# Designing a minibinder against a PadR family transcriptional regulator

## The starting design and how it sits

The target is a PadR family transcriptional regulator from Alphaproteobacteria, possibly one domain of it. PadR proteins are DNA-binding regulators of transcription. All structures and outcomes here are computed, not measured in an experiment.

Target sequence: MARAPNTSPQAIKLFSAMVSGANQWRHGYDLMQASGLKSGTLYPLLIRLTESDLLESQWSETEGGRPRARQVYRLTKNGISFASSLLAEECVRDLFKPVASP

The binder is an 88-residue minibinder with three helices.

Starting design: SKKKELKKLEKEAKKLMKAMKKELKRVGVKEKDDYIKVDDLDAYELMAYGWELYTRYLPIMIKLGNKKGIRINNKIVRVLEKIEKLLQ

Predicted starting complex, target first:
Amino acid sequence: MARAPNTSPQAIKLFSAMVSGANQWRHGYDLMQASGLKSGTLYPLLIRLTESDLLESQWSETEGGRPRARQVYRLTKNGISFASSLLAEECVRDLFKPVASP
Amino acid sequence: SKKKELKKLEKEAKKLMKAMKKELKRVGVKEKDDYIKVDDLDAYELMAYGWELYTRYLPIMIKLGNKKGIRINNKIVRVLEKIEKLLQ
């Protein structure tokens, strides 16, 4: 069965890292560590998921001194729903692997 | 040294990103988040911003046939990959 672009193994790793703190804004580098994805895989995925309205992103300001922007991400409401369904489907697929009977 | 190499790569990345921003403006492509001051970014912020420039604008440069924009974008990610190695 062919998978949609937002259901790749890399997307699953990212969603797994994000659902347990879905309301929190996360810095991209922290997501690299949490997901195990390298920057060249992570950031294009974050951008594509943001364009698909599964993530939202912004450049946050730091306190004190000159304002600095830091790219942060979190799941949208649509993203939480999509990720929860995807992760649940992935769990069910593991239970019904071809070599084992339910 | 690792510290000196990182500083050199950060300086190179900033130069390339400024060149990309200038090229986007020259060809009339509106940049998302054009308020970002590249010189203020640290290595982690450069990584995020540079991949944004690459992912968002490389396809547009290709569609426009803008060889300069393509070259700048490709150089950005090569530098970012080197920075990532030094941060690990």

Helix 2 of the binder does most of the work. Its W51 lies against the target's S39, G40, Y43 and P44, with M47 and A48 nearby on Y43. Further along, E52 and T55 meet the target's I47, and R56 pairs with its E51. At the other end of the helix, Y44 rests on the target's Y29, while E45 forms salt bridges with its R68 and R70. The loop before helix 2 covers the target's strands: D33 and I36 touch W59, D40 pairs with R66, and D42 pairs with R70. From helix 3, the E84 side chain hydrogen-bonds to the target's S39.

Each design below is compared with the best design so far, and its mutations are carried forward only if it replaces that design.

## T to A at position 55

This design changes T to A at position 55, in helix 2 of the binder. It is predicted to be strongly deleterious, so the starting design stays the best. T55 packs on the target's P44 and I47. With alanine, the model finds no placement it can trust, so the new contacts can't be read. Alanine is smaller and has no hydroxyl, which probably leaves this spot underfilled.

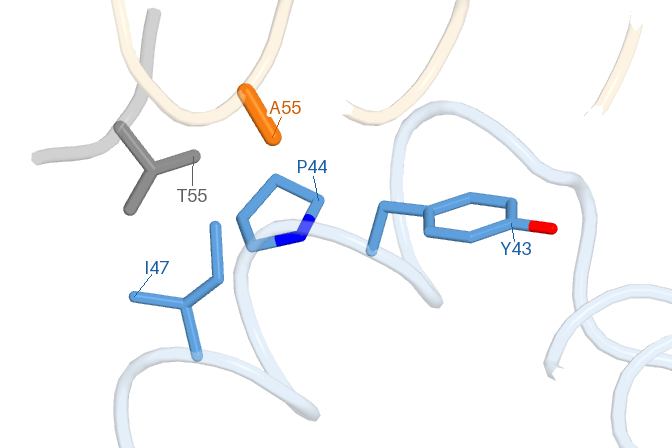
Close-up of T55A, with the old side chain in gray, the new one in orange and the target's Y43, P44 and I47 in blue. Only one of the repeated predictions is pictured each time, with dashes for its possible hydrogen bonds; the text follows the consensus of the predictions, so the two can differ.

## D to Y at position 33 and A to S at position 48

Two mutations arrive together: D to Y at position 33, in the loop, and A to S at position 48, in helix 2. The pair is predicted to be beneficial and becomes the best design so far. Y33 gives up D33's hydrogen bond to the target's W59 but still packs on that ring. S48 gains a hydrogen bond to the target's Y43 and now touches W59. Nearby, the binder's E52 picks up the target's Q71, while D40 and E45 each lose a salt bridge. An aromatic residue beside W59 and a small polar one beside Y43 are both plausible gains, but their shares can't be separated.

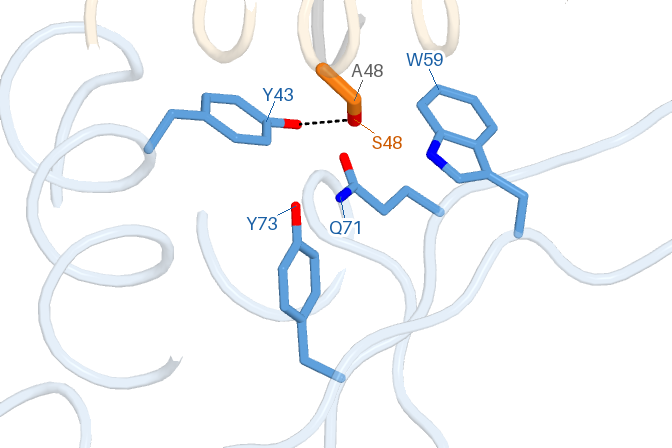
Close-up of A48S with the target's Y43, W59, Q71 and Y73.

## Y to F at position 49 and R to S at position 56

Here Y becomes F at position 49 and R becomes S at position 56, both in helix 2. Binding is predicted to be much weaker, and the design is dropped. F49 still packs on the target's W59, as Y49 did. S56 loses everything R56 had: its packing on the target's I47 and its salt bridge with E51. The short, uncharged serine is the likelier culprit, though the pair doesn't prove it.

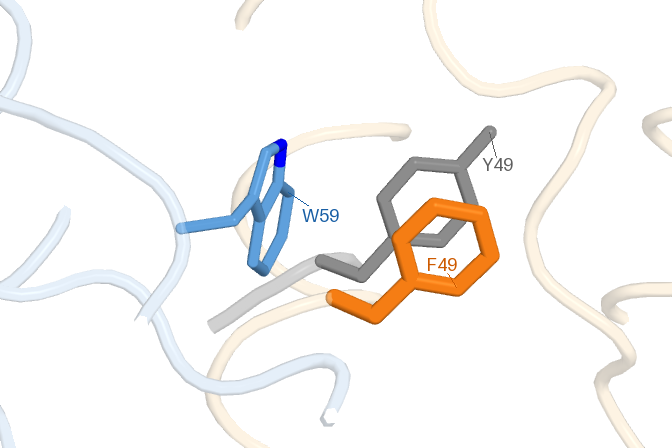
Close-up of Y49F with the target's W59.

## Y to F at position 33 and E to K at position 52

This design combines Y to F at position 33, in the loop, with E to K at position 52, in helix 2. The modelled interaction gets much weaker, so the best design is unchanged. F33 no longer holds steady contact with the target's W59, although only a hydroxyl has gone. K52 keeps its hydrogen bond to the target's Q71 but leaves I47. Reversing the charge at 52 may also hurt, but the two mutations can't be told apart.

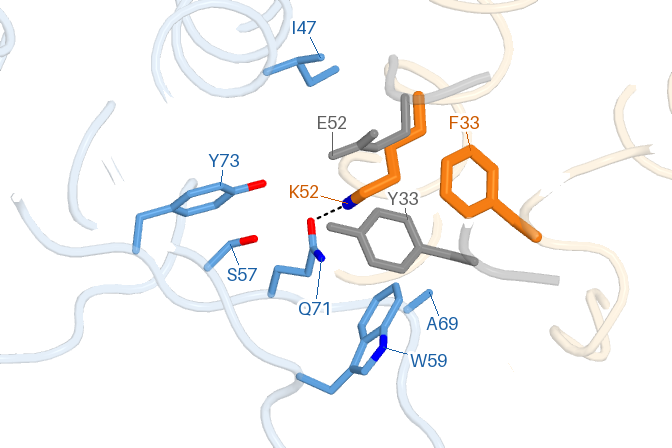
Close-up of Y33F and E52K with the target's I47, S57, W59, A69, Q71 and Y73.

## D to R at position 42 and M to T at position 47

The mutations are D to R at position 42, at the end of the loop, and M to T at position 47, in helix 2. Together they are computed to be unfavorable, and the best design stays. D42 has salt bridges with the target's R68 and R70; R42 has no steady contact at all. T47 keeps the target's Y43 but loses S39. A positive charge facing two arginines should be repelled, and threonine is smaller than methionine, so either change could contribute.

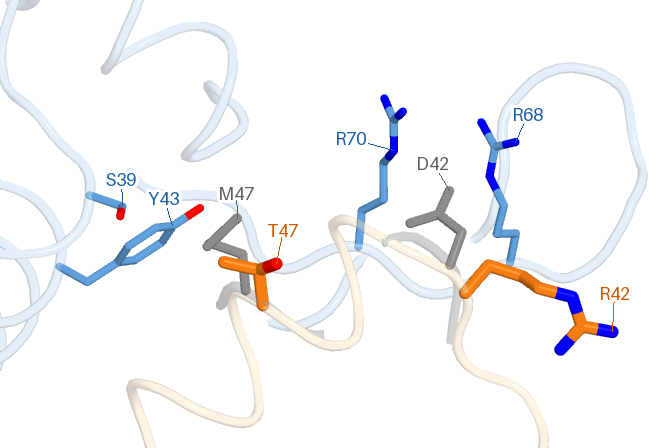
Close-up of D42R and M47T with the target's S39, Y43, R68 and R70.

## E to L at position 45 and L to I at position 87

E to L at position 45, early in helix 2, is paired with L to I at position 87, near the end of helix 3. The design is predicted to bind more weakly and isn't kept. E45 has a salt bridge with the target's R70 and a side-chain hydrogen bond to the backbone of A69. L45 has neither, and packs on W59 and R70 instead. Residue 87 only grazes the target's Y29 before and after. A bulky, greasy side chain may simply suit the space beside a charged arginine poorly.

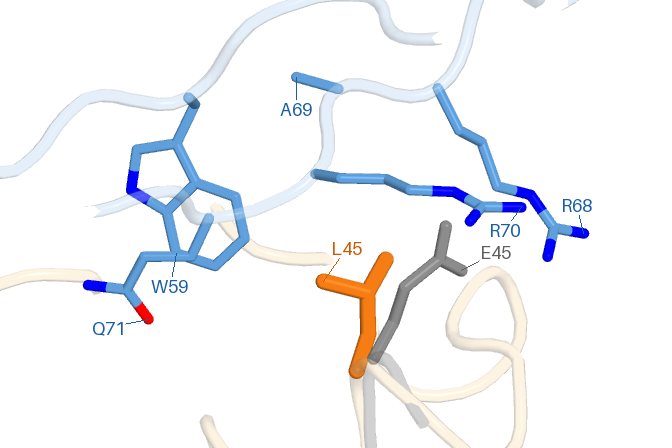
Close-up of E45L with the target's W59, R68, A69, R70 and Q71.

## R to K at position 56

Now R becomes K at position 56, in helix 2, with nothing else altered. The mutation is predicted to diminish binding, so R56 remains. Lysine keeps the positive charge, yet K56 only skims the target's I47 and E51, where R56 packs on the first and forms a salt bridge with the second. Charge alone appears not to be enough here; arginine's larger head group probably helps.

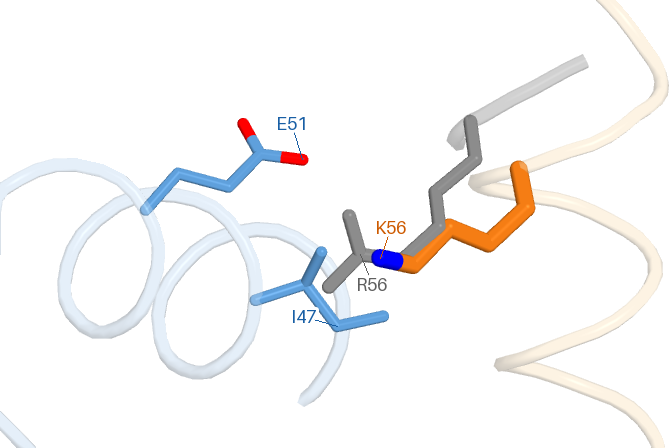
Close-up of R56K with the target's I47 and E51.

## T to S at position 55

Position 55 in helix 2 is changed again, this time from T to S. The mutation is predicted to be strongly deleterious, and T55 stays. S55 still packs on the target's I47 but loses P44. Serine keeps the hydroxyl and lacks only a methyl group, so that methyl seems to matter. Contacts from the binder's M47, Y49 and E52 thin out as well.

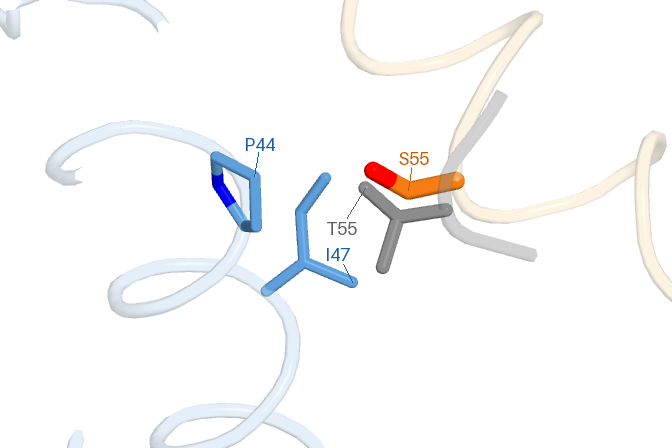
Close-up of T55S with the target's P44 and I47.

## E to G at position 52

In this design E becomes G at position 52, in the middle of helix 2. Binding is predicted to weaken greatly, and the best design so far holds. E52 packs on the target's I47 and Q71 and hydrogen-bonds to Q71. The glycine version settles into no reliable pose, so its contacts can't be described. Glycine has no side chain to replace what E52 does, which is the simplest explanation.

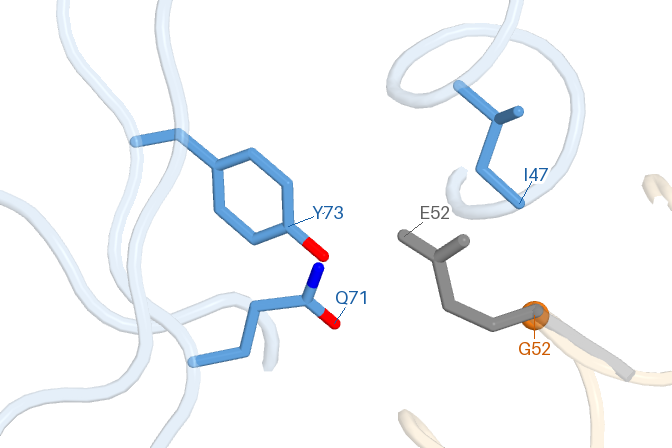
Close-up of E52G, laid onto the earlier design's pose, with the target's I47, Q71 and Y73.

## R to Y at position 56

R to Y at position 56 puts an aromatic ring in the second half of helix 2. It is computed to be strongly unfavorable and goes no further. Y56 still packs on the target's I47, but the salt bridge with E51 is gone, and the binder's neighboring T55 loses the target's P44. Packing without a positive charge seems not to be enough next to E51.

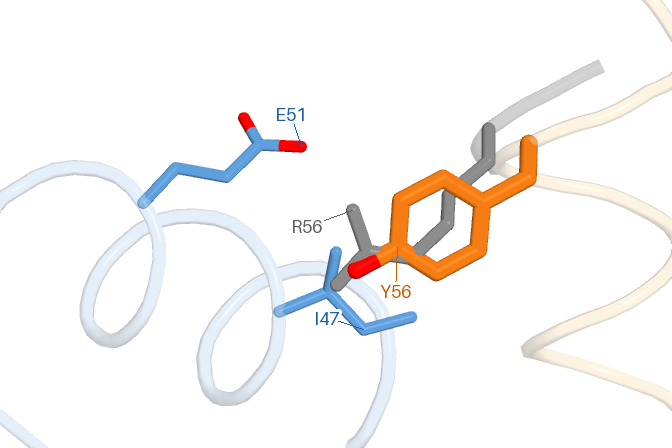
Close-up of R56Y with the target's I47 and E51.

## W to N at position 51

This design changes W to N at position 51, in helix 2. The mutation is predicted to be strongly deleterious, so W51 is retained. W51 spreads over the target's S39, G40, Y43 and P44 and hydrogen-bonds to S39. With asparagine, the model no longer gives a dependable pose. A small polar side chain can't cover the same surface as a large aromatic one, which probably accounts for the loss.

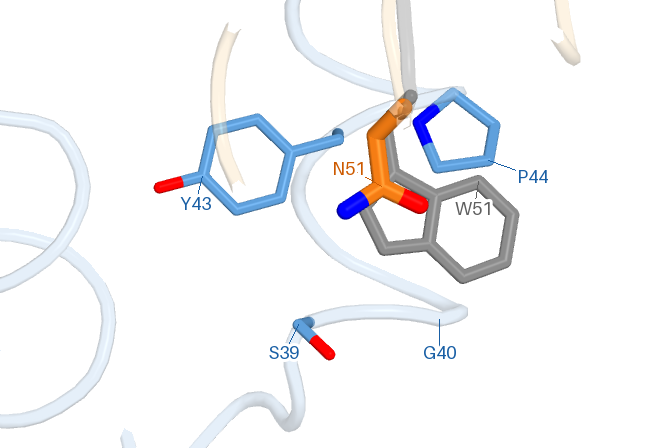
Close-up of W51N with the target's S39, G40, Y43 and P44.

## Y to A at position 44 and E to D at position 52

Y to A at position 44 and E to D at position 52, both in helix 2, are made together. The modelled interaction becomes much weaker, and neither is kept. Y44 packs on the target's Y29 and R70; A44 merely brushes Y43. D52 still packs on the target's I47 but loses Q71. Both side chains become smaller, so reach is probably lost at two places.

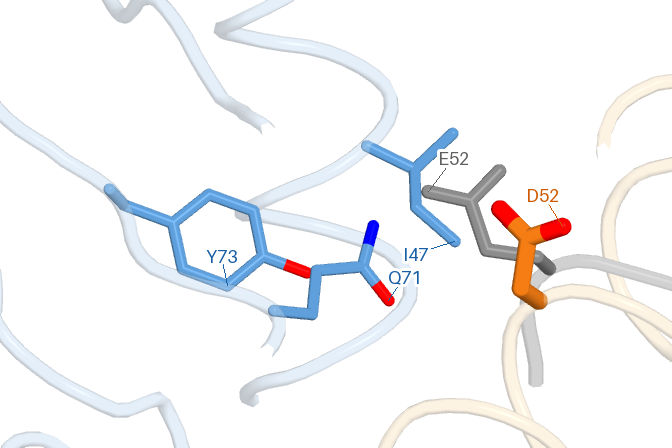
Close-up of E52D, from the design that also carries Y44A, with the target's I47, Q71 and Y73.

## E to D at position 52

Here E to D at position 52 is made alone. It is predicted to be deleterious, and E52 stays. D52 makes only light contact with the target's I47 and Q71, and the hydrogen bond to Q71 is lost. Aspartate has the same charge on a shorter side chain, so length appears to matter. The loss is smaller than when Y44A came along, which suggests that Y44 contributes too.

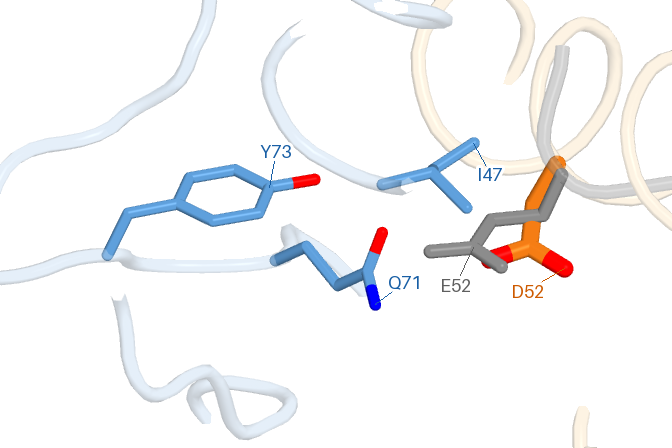
Close-up of E52D as a single mutation, with the target's I47, Q71 and Y73.

## E to G at position 45

The next mutation is E to G at position 45, early in helix 2. It is predicted to boost binding by a large margin, and this design becomes the best so far. That is surprising, since E45's salt bridge with the target's R70 and its hydrogen bond to the backbone of A69 both vanish. G45 only lightly touches W59, A69 and R70. Elsewhere, the binder's Y33 gains a hydrogen bond to the target's S57, L41 packs on A69, and L87 packs on Y29. Removing bulk may let these neighbors settle closer, but the contacts don't fully explain so large a gain.

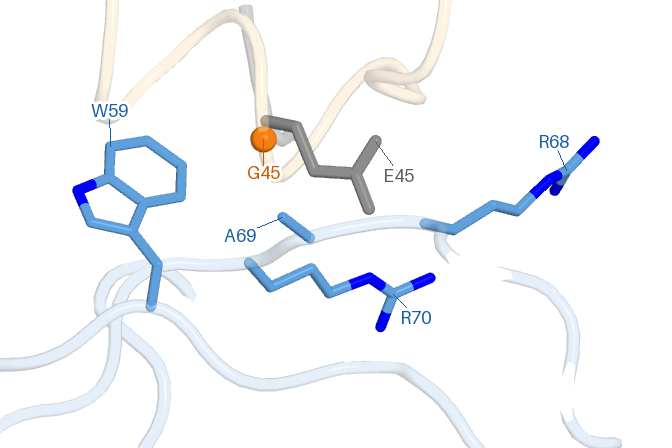
Close-up of E45G with the target's W59, R68, A69 and R70.

## K to R at position 75 and K to E at position 85

Two helix 3 mutations come together: K to R at position 75 and K to E at position 85. The pair is predicted to be neutral, and the best design is left as it was. Neither residue has steady contact with the target before or after, which fits the lack of effect, even though K85E reverses a charge.

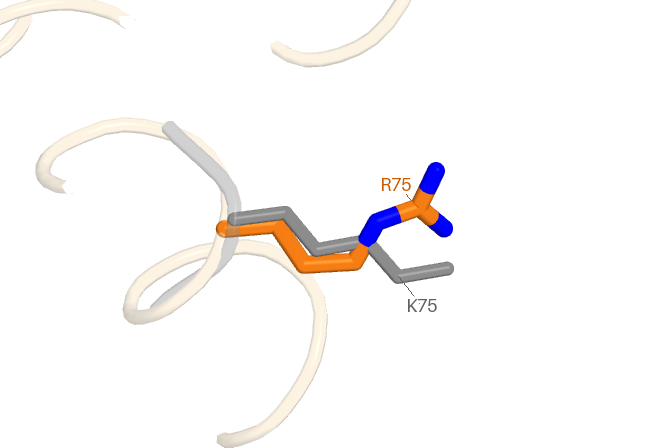
Close-up of K75R, with no target residue close enough to be drawn.

## V to T at position 79

This design changes V to T at position 79, also in helix 3. Predicted binding is essentially unchanged, so the mutation isn't carried forward. Neither V79 nor T79 reaches the target, and the two side chains are similar in size.

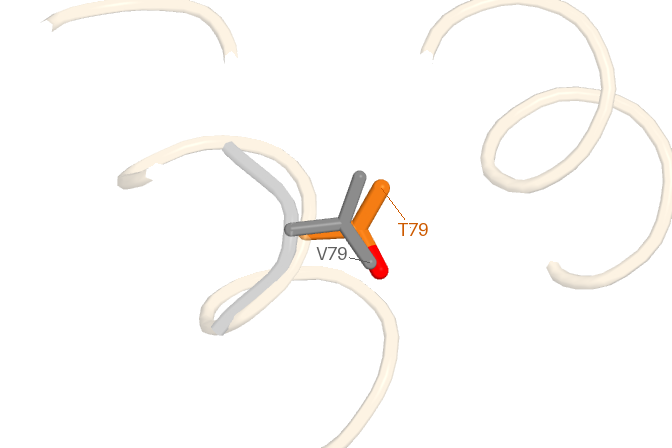
Close-up of V79T, with no target residue close enough to be drawn.

## D to N at position 42 and E to Y at position 52

D to N at position 42, in the loop, is combined with E to Y at position 52, in helix 2. The design is predicted to bind more weakly and is set aside. N42 loses the salt bridge with the target's R70, though it packs on A69 and forms a backbone-to-backbone hydrogen bond with it. Y52 keeps I47 but loses Q71. Each mutation removes a negative charge, a plausible cost on a surface with several arginines, but the shares remain unknown.

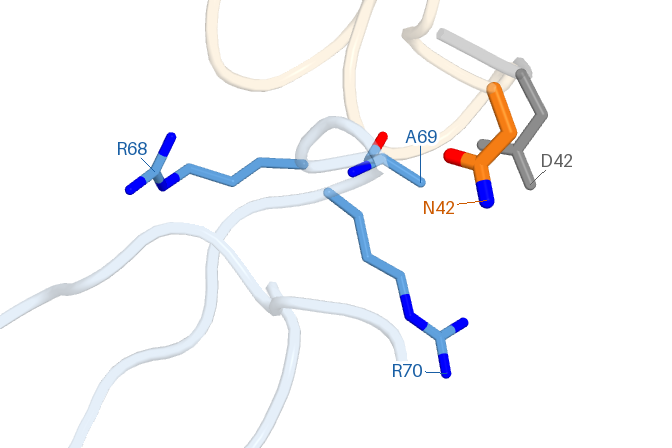
Close-up of D42N with the target's R68, A69 and R70.

## Y to E at position 35 and R to I at position 56

This time Y becomes E at position 35, in the loop, and R becomes I at position 56, in helix 2. Together they are computed to be strongly unfavorable, and the best design is unchanged. Y35 only grazes the target's W59, and E35 loses even that. I56 still packs on the target's I47 but can't form the salt bridge with E51. The lost charge at 56 is the more likely cause, though the pair leaves this open.

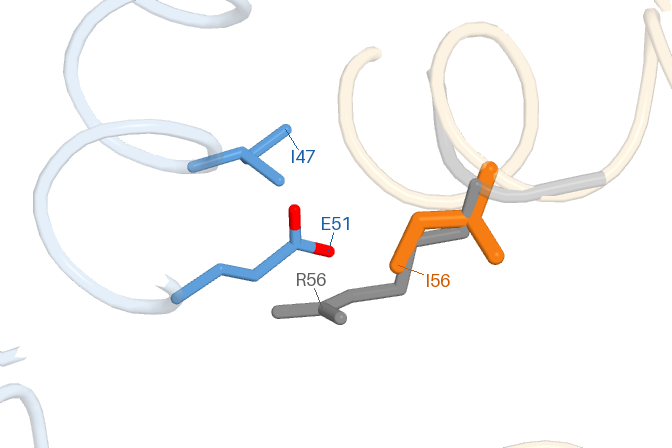
Close-up of R56I with the target's I47 and E51.

## L to M at position 24

The mutation is L to M at position 24, in helix 1. It is predicted to be neutral, and L24 stays. Neither side chain touches the target, and both are greasy and of similar size, so little change is expected.

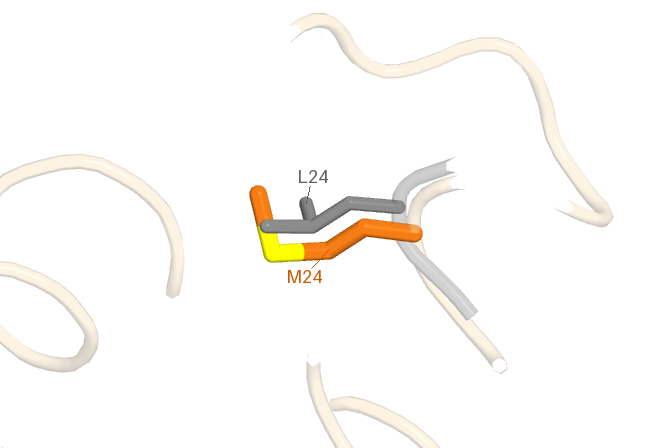
Close-up of L24M, with no target residue close enough to be drawn.

## The best design overall

The best design carries D33Y, E45G and A48S, and is predicted to bind far more tightly than the starting design.

Final design: SKKKELKKLEKEAKKLMKAMKKELKRVGVKEKYDYIKVDDLDAYGLMSYGWELYTRYLPIMIKLGNKKGIRINNKIVRVLEKIEKLLQ

In its model, Y33, I36 and Y49 surround the target's W59, and W51 still covers S39 to P44. E52 holds I47 and Q71, while R56 and K32 both pair with E51.

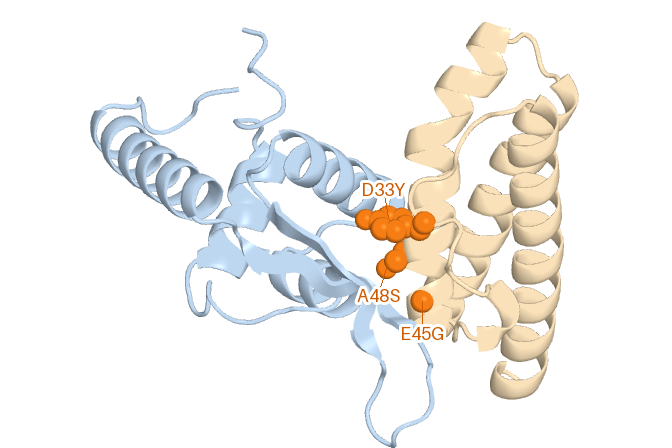
The whole final complex, with the target in pale blue, the binder in pale orange and the side chains that differ from the start as orange spheres.

## What this target wants from a binder

The predictions favor keeping the core of helix 2 nearly intact. Position 51 calls for a large aromatic residue over the target's S39, G40, Y43 and P44; asparagine, the only alternative tried, fails badly. Position 55 wants threonine, because both alanine and serine cost a great deal against P44 and I47.

Position 56 needs arginine, which combines packing on I47 with a salt bridge to E51. Lysine and tyrosine are each worse alone, and serine and isoleucine appear only in losing pairs. Position 52 favors glutamate: aspartate is too short and glycine does far worse, while lysine and tyrosine also lose, though only in pairs.

Near the target's strands, a small residue at position 45 is strongly favored, even at the cost of a salt bridge. Tyrosine at 33 and serine at 48 help as a pair, and their separate value is unknown. An acid at 42 suits R70, and a positive charge there is best avoided, but both replacements were tested alongside other mutations. The same doubt applies to keeping methionine at 47 and tyrosine at 49. Tyrosine at 44 has somewhat better support, from comparing E52D with and without Y44A.

Positions 24 and 79 tolerate the similar residues tried, and 75 and 85 tolerate their joint change. All four lie away from the target, so mutations there offer little prospect of better binding. The predictions favor spending effort on the contact surface, preserving side-chain size and charge in helix 2, and not assuming that every salt bridge is worth its space.